# Side chains at an interface: a minibinder for a bacterial nucleotidyltransferase domain

Target, a bacterial nucleotidyltransferase domain-containing protein: MKPDSPTIAELVQRIVAVANPVRIILFGSAAREEMTPDSDLDVLVVVPEGQHRRRTAGKIYMNLIGFGTPVDVVVATEDDLQRYGDNFSLVYYPVLREGKEVYAAS

Starting binder, 81 residues: DDDDDDDDDERAARIIEMFQRIIAQIKEQMNGGGDSEELRRQAMRLMQRVRRVMDSAPANVRRRLRQILKILEAMLEFLEN

The two are predicted to dock like this:
Amino acid sequence: MKPDSPTIAELVQRIVAVANPVRIILFGSAAREEMTPDSDLDVLVVVPEGQHRRRTAGKIYMNLIGFGTPVDVVVATEDDLQRYGDNFSLVYYPVLREGKEVYAAS
Amino acid sequence: DDDDDDDDDERAARIIEMFQRIIAQIKEQMNGGGDSEELRRQAMRLMQRVRRVMDSAPANVRRRLRQILKILEAMLEFLEN
């Protein structure tokens, strides 16, 4: 199943409201269009270099109060993707291969 | 009488909504300069309540409760800083 477009739009809005993302990338079952009613939304939030990854993820999670679908948030920088994107054991590997970009800063 | 499944689902939804309201209240007090130590204790108590509900919850409810725990963990980290 494809992820619901209004749900993705709301997720993006909530992330952008509290973070400074360069890009937001769906991955996992949502990106593969294989969602079930039990599926979480998996997102990678790309932020500028120097941003505090853990603190940014915390801000995002706190802005997901009442969001109807569970979300797994990973915060990374472009450098993380470049350094670790070819490591098949890390989250960046499937993100770069099957991820669907749902937001990009102008 | 015959089947309480719909009542159990509705009860689970009400409990989740209650947890979400309490979290929102703590967040508002954090933003309003409330006492961090008291707010941390409230978040810790809520976390314990969430975990107790998770112990007996069906899988779909546990997924939503895990999200609530992620939110509370983030909140606790901010209250320590």

The site centers on a target helix carrying Arg54, Arg55, Gly58, Lys59, Tyr61 and Met62. Nearby lie a loop with Ile65 and Pro70, a strand with Val71 and Asp72, and an acidic loop with Asp38 and Asp40. The binder meets this surface with its first and third helices.

All structures here are models, and every verdict on binding is a prediction calculated from them, with nothing measured. Each step mutates the best binder so far, called the reference, and is compared with it.

## Step 1: methionine 75 to serine, phenylalanine 78 to asparagine

On the binder's third helix, Met75 grazes target Met62, while Phe78 rests against target Arg55, Gly58, Lys59 and Met62. The pair of mutations is predicted to weaken binding greatly, and the reference stays.

No reliable bound arrangement emerges. Smaller polar side chains probably cover this part of the target helix poorly, though the two effects cannot be separated.

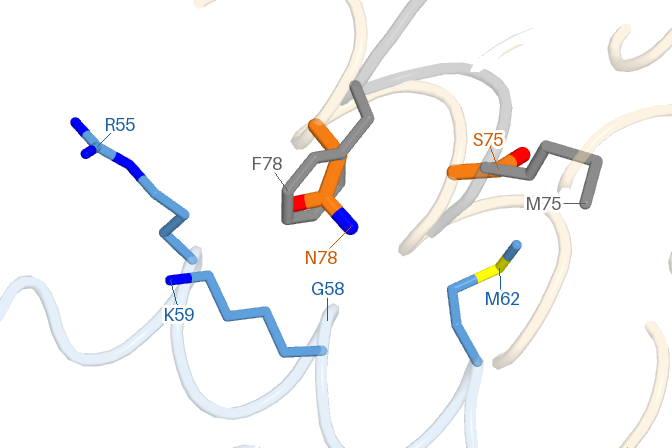
Phenylalanine 78 to asparagine and methionine 75 to serine near target Arg55, Gly58, Lys59 and Met62, with old side chains gray, new ones orange and target residues blue. In every panel, a dashed line is a polar contact in that particular model; the description keeps to bonds found in a majority of the models.

## Step 2: glutamine 67 to tyrosine

Binder Gln67, on the third helix, lies against target Pro70 and hydrogen bonds to the backbone of target Val71. The mutation is computed to be strongly unfavorable and is dropped.

Tyrosine touches target Tyr61, Pro70 and Val71, but the hydrogen bond disappears, as does one from binder Arg63 to target Ser39. Added packing, here and along the first helix, apparently cannot replace an amide well placed against the strand's backbone.

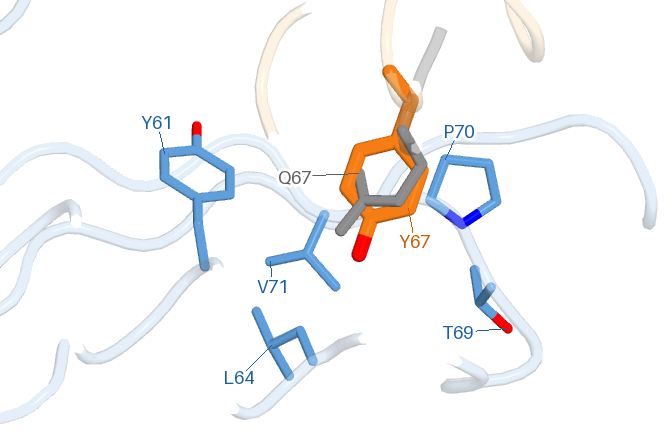
Glutamine 67 to tyrosine, with target Tyr61, Pro70 and Val71.

## Step 3: glutamine 25 to valine, arginine 63 to proline

Binder Gln25, on the first helix, has no lasting target contact. Arg63, on the third, forms a salt bridge with target Asp40, hydrogen bonds to the backbone of target Asp38 and Ser39, and touches target Pro70. Together the mutations are predicted to weaken binding, so neither is kept.

Val25 also stays clear, and Pro63 retains only the Pro70 contact. Losing the link to the acidic loop is a likely cost, and proline may also strain the helix.

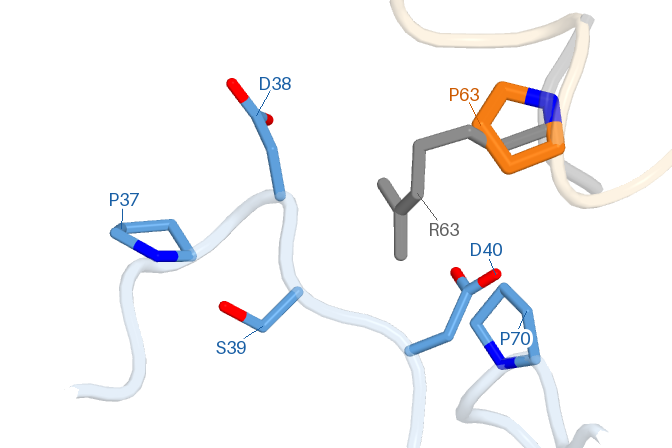
Arginine 63 to proline, with target Asp38, Ser39, Asp40 and Pro70.

## Step 4: glutamine 20 to threonine

Binder Gln20, on the first helix, leans on target Ile65. This mutation is predicted to strengthen binding, and the variant becomes the reference.

Threonine only brushes target Ile65 and Gly66, while binder Lys27 now packs against Ile65. The shorter side chain may let the helix settle better, although the contacts offer little further explanation.

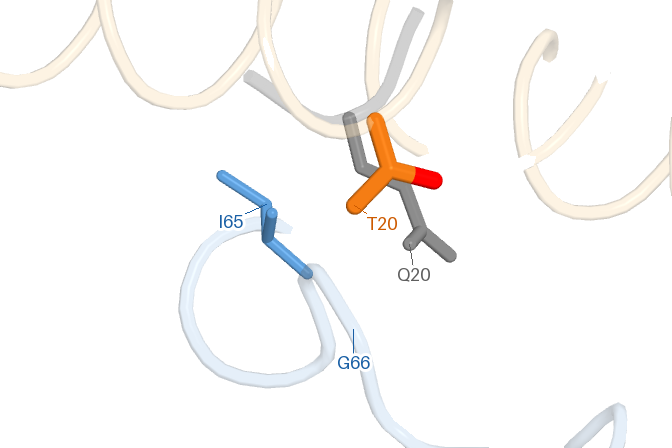
Glutamine 20 to threonine, with target Ile65 and Gly66.

## Step 5: isoleucine 23 to alanine, arginine 63 to isoleucine, isoleucine 71 to phenylalanine

Binder Ile23 and Ile71 meet target Ile65 from the first and third helices, and Ile71 also touches target Tyr61. Binder Arg63 pairs with target Asp38 and Asp40. The combination is computed to be highly unfavorable, leaving the reference unchanged.

Ala23 scarcely reaches Ile65, Phe71 trades Tyr61 for target Met62, and Ile63 packs without forming salt bridges. Both thinner hydrophobic cover and lost charge pairing could contribute.

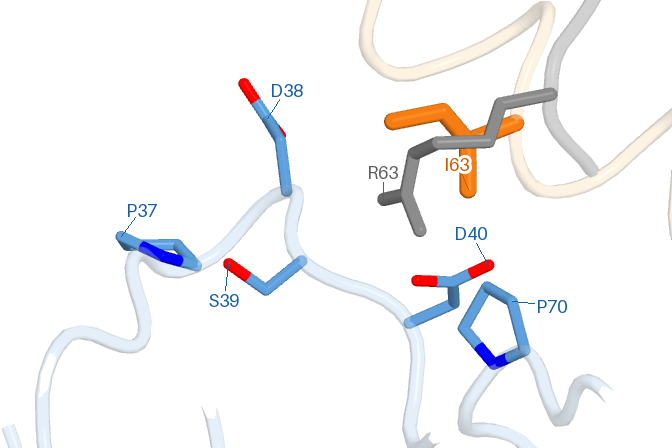
Arginine 63 to isoleucine, with target Asp38, Asp40 and Pro70.

## Step 6: alanine 24 to valine, lysine 70 to methionine, glutamate 77 to arginine

Binder Ala24 lightly touches target Ile65, and Glu77 grazes target Arg54. Between them in sequence, third-helix Lys70 lies against target Tyr61 and forms a salt bridge with target Asp72. A large loss of binding is predicted, and the set is discarded.

The binder's placement becomes uncertain. Methionine cannot pair with Asp72, and arginine would bring like charge toward Arg54, but either explanation is an inference.

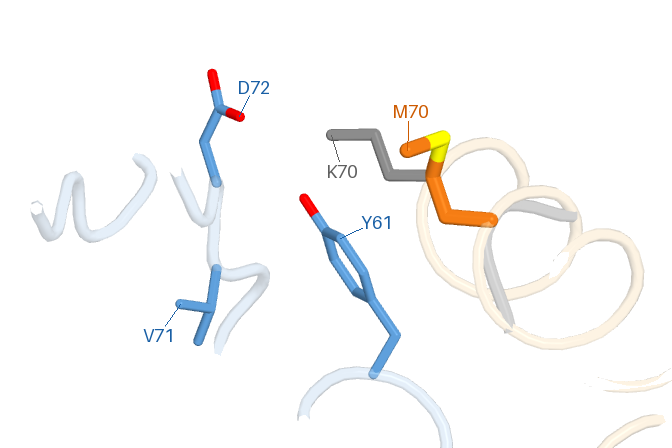
Lysine 70 to methionine, with target Tyr61, Val71 and Asp72.

## Step 7: arginine 63 to lysine, glutamate 77 to valine, phenylalanine 78 to methionine

Binder Arg63 engages the target's acidic loop, Glu77 sits at the edge of target Arg54, and Phe78 spans the target helix from Arg55 to Met62. These mutations are computed to be unfavorable, and the reference holds.

Lys63 preserves the salt bridge to target Asp40 but not to Asp38. Val77 packs against Arg54, and Met78 reaches only Arg55. Losing the broad aromatic face is one plausible cause among several.

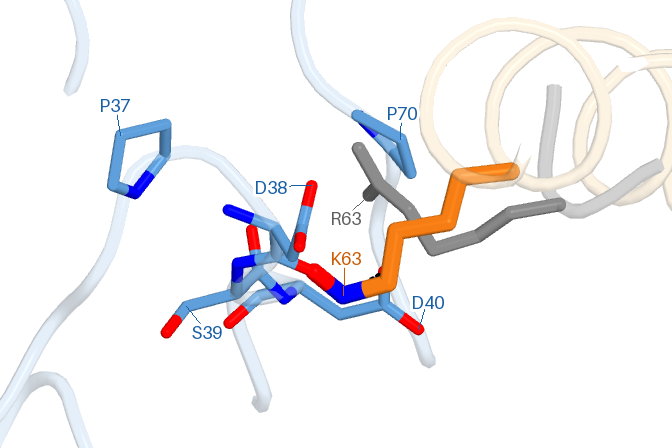
Arginine 63 to lysine, with target Asp38, Asp40 and Pro70.

## Step 8: lysine 70 to asparagine

Binder Lys70 both packs against target Tyr61 and pairs with target Asp72. On its own, this mutation is predicted to weaken binding sharply, so lysine stays.

Asparagine still touches Tyr61, but the salt bridge is gone. The position therefore seems to need a long, positively charged side chain, which also fits the methionine result in step 6.

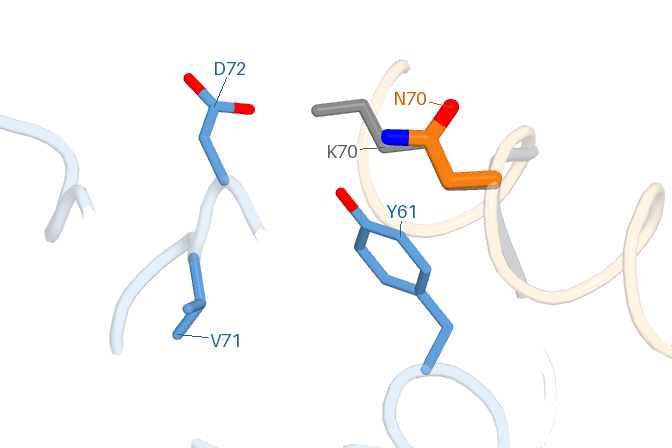
Lysine 70 to asparagine, with target Tyr61, Val71 and Asp72.

## Step 9: glutamine 67 to tyrosine, phenylalanine 78 to serine

Binder Gln67 hydrogen bonds to the backbone of target Val71, and Phe78 covers target Arg55, Gly58, Lys59 and Met62. The pair is computed to be very unfavorable and is set aside.

Tyrosine again exchanges the hydrogen bond for packing, while serine makes no persistent contact. Since the tyrosine alone was costly in step 2, the serine's share is unknown.

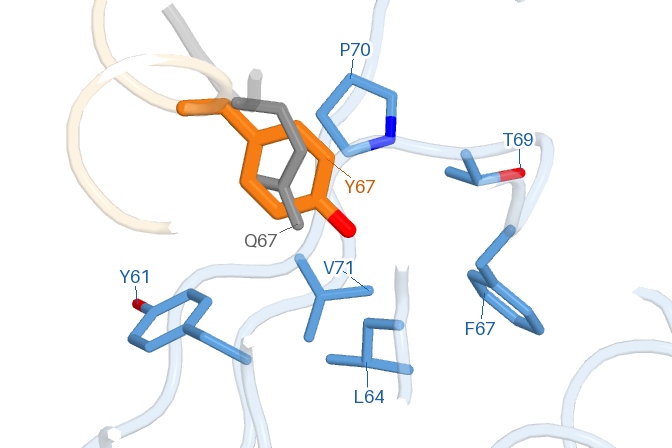
Glutamine 67 to tyrosine, with target Tyr61, Pro70 and Val71.

## Step 10: alanine 59 to serine, arginine 64 to histidine, phenylalanine 78 to tryptophan

On the binder's third helix, Ala59 has no stable target contact, Arg64 skims target Gly68 and Pro70, and Phe78 lies across the target helix. The combination is predicted to strengthen binding, and all three mutations enter the reference.

Ser59 remains out of contact, His64 packs against Pro70, and Trp78 against target Met62. Flat rings suit proline and methionine surfaces, which may explain the gain. However, tryptophan touches less of the helix than phenylalanine did, and no single mutation can be credited.

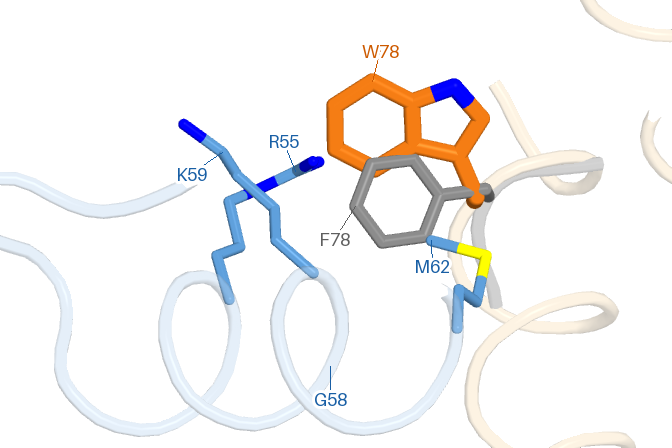
Phenylalanine 78 to tryptophan, with target Arg55, Gly58, Lys59 and Met62.

## Step 11: lysine 27 to valine, glutamate 77 to aspartate

Binder Lys27 reaches from the first helix to hydrogen bond with target Asn63 and the Met62 backbone, and packs against target Ile65. Binder Glu77 now forms a salt bridge with target Arg54. The mutations are predicted to weaken binding substantially and are not retained.

Asp77 preserves the salt bridge, whereas Val27 only grazes Ile65. This suggests, without isolating it, a need for lysine's reach and hydrogen-bonding tip.

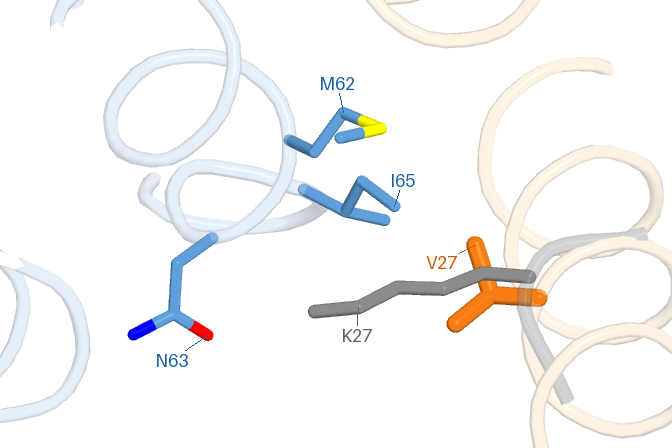
Lysine 27 to valine, with target Met62, Asn63 and Ile65.

## Step 12: arginine 63 to glutamate, glutamine 67 to methionine, isoleucine 71 to aspartate

Along one face of the binder's third helix, Arg63 pairs with target Asp38 and Asp40, Gln67 bonds to target Val71, and Ile71 packs against target Tyr61 and Ile65. This set is computed to be strongly unfavorable, and the reference stands.

The model yields no dependable complex. Glutamate would likely repel the acidic loop, methionine lacks the hydrogen-bonding amide, and aspartate would put charge against a hydrophobic patch.

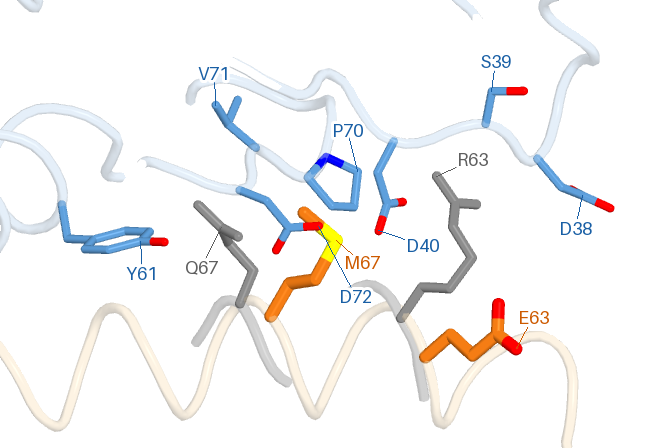
Arginine 63 to glutamate and glutamine 67 to methionine, overlaid on the earlier design's pose, with target Asp38, Asp40, Pro70 and Val71.

## Step 13: arginine 63 to glutamate, alanine 74 to glutamine, glutamate 77 to leucine

Binder Arg63 holds the target's acidic loop, Ala74 sits against target Gly58, and Glu77 pairs with target Arg54. Binding is predicted to weaken greatly, so the mutations are dropped.

Again the binder has no well-defined position. Neither replacement at 63 or 77 can sustain the old salt bridges, and glutamine may be too bulky where the helices approach at Gly58.

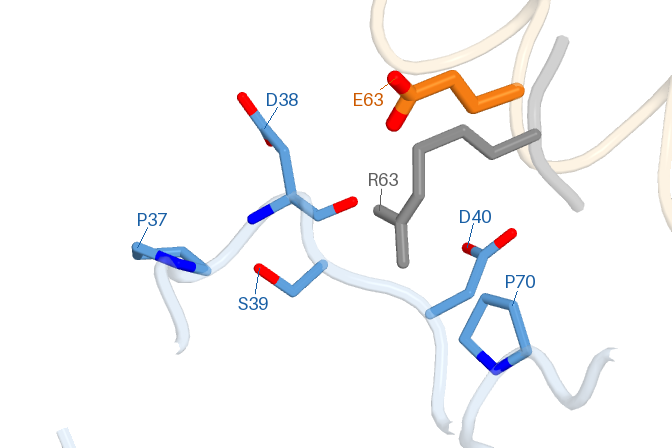
Arginine 63 to glutamate, with target Asp38, Ser39 and Asp40.

## Step 14: arginine 52 to glutamine

Binder Arg52, on the second helix, makes no regular contact with the target. The mutation is computed to be roughly neutral, and the reference is kept.

Glutamine stays off the interface too. Binder Lys27 loses its hydrogen bond to target Asn63, suggesting that this particular bond matters little.

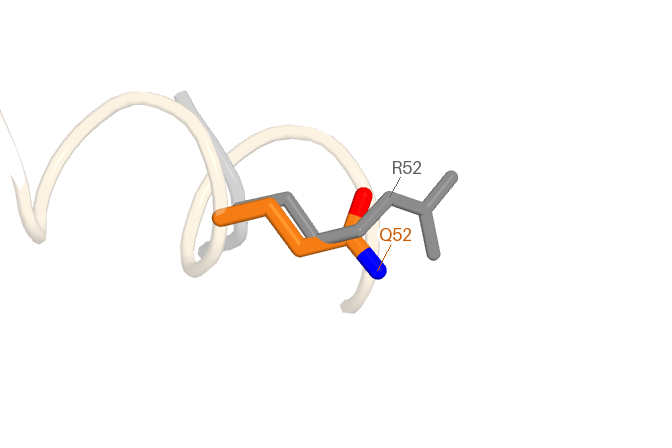
Arginine 52 to glutamine, with no target residue near enough to show.

## Step 15: leucine 46 to valine, asparagine 81 to glutamine

Binder Leu46, on the second helix, has no sustained target contact, and the terminal Asn81 just reaches target Arg55. The pair is computed to be favorable and is carried into the reference.

Gln81 hydrogen bonds to Arg55, and binder Trp78 now packs against that arginine too. Glutamine's extra methylene plausibly supplies the reach, though Val46, still out of contact, could act indirectly.

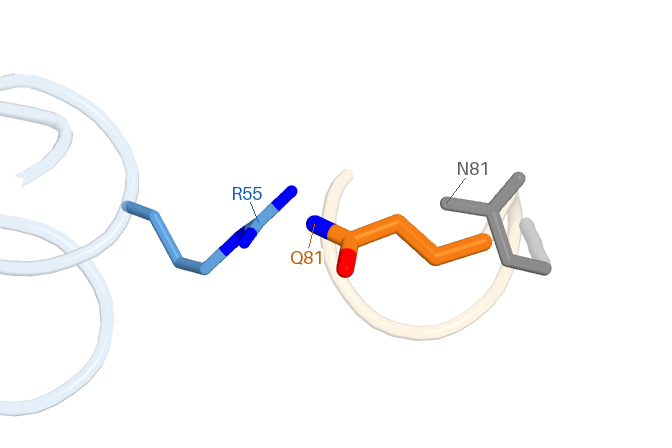
Asparagine 81 to glutamine, with target Arg55.

## Step 16: isoleucine 23 to glutamine, methionine 75 to glutamine

Binder Ile23 packs against target Ile65, and Met75 against target Met62. The mutations are predicted to weaken binding severely, and neither is adopted.

Both glutamines keep these partners, so the contacts alone do not explain the loss. Burying polar amides against nonpolar side chains probably costs hydration without offering hydrogen bonds in return.

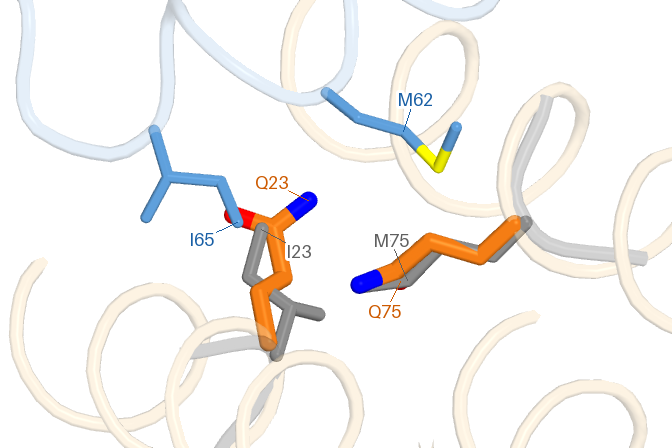
Methionine 75 to glutamine and isoleucine 23 to glutamine, with target Met62 and Ile65.

## Step 17: alanine 24 to leucine, lysine 27 to serine, arginine 63 to tyrosine

Binder Ala24 brushes target Ile65, Lys27 bonds to the backbone of target Met62, and Arg63 pairs with target Asp40. The combination is computed to be highly unfavorable, and the reference remains.

Leu24 packs against Ile65, but Ser27 loses the hydrogen bond. Tyr63 lies against target Asp38, Thr69 and Pro70, while binder Arg66 takes over the salt bridge. Binder His64, Gln67 and Lys70 all lose packing, suggesting a shifted, poorer fit.

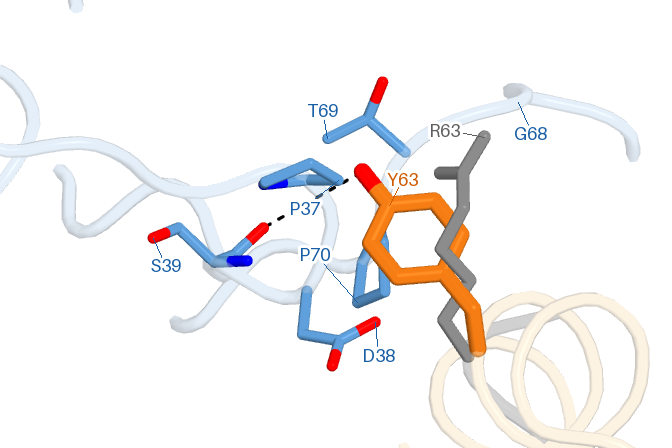
Arginine 63 to tyrosine, with the old binder overlaid on the new pose, near target Asp38, Thr69 and Pro70.

## What this target asks of a binder

The best design is the reference from step 15: DDDDDDDDDERAARIIEMFTRIIAQIKEQMNGGGDSEELRRQAMRVMQRVRRVMDSAPSNVRRHLRQILKILEAMLEWLEQ

It carries Thr20, Val46, Ser59, His64, Trp78 and Gln81. Its interface is modelled with confidence, and it is predicted to bind far more strongly than the starting design.

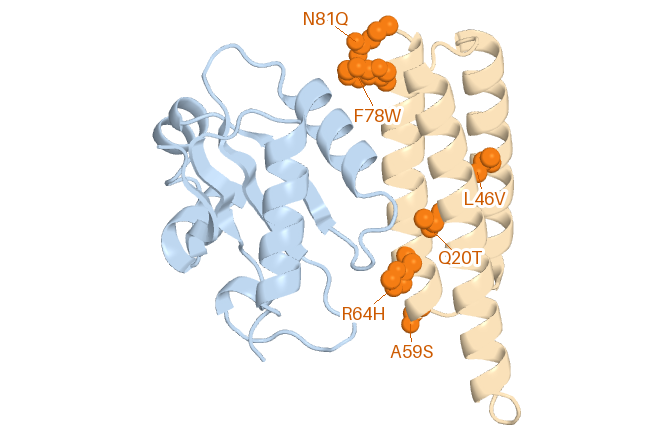
The whole final complex, with the target pale blue, the binder pale orange and side chains that differ from the start as orange spheres.

The predictions favor a nonpolar center. Binder Ile23, Ile71 and Met75 cover target Ile65, Tyr61 and Met62, small Ala74 faces target Gly58, and a large aromatic at 78 lies across target Arg55, Lys59 and Met62.

Around it, they favor polar side chains with the right reach and charge. Single mutations support Lys70 for target Asp72, Gln67 for the target Val71 backbone, and threonine over glutamine at 20. Combined mutations give less direct support to Arg63 for the target's acidic loop, Lys27 for the target Met62 backbone, His64 for target Pro70 and Gln81 for target Arg55. Binder Glu77 complements target Arg54, but its value is never isolated.

The predictions argue against polar or charged residues in the nonpolar center, small side chains at 27 or 78, negative charge facing the acidic loop, and giving up a backbone hydrogen bond for extra packing.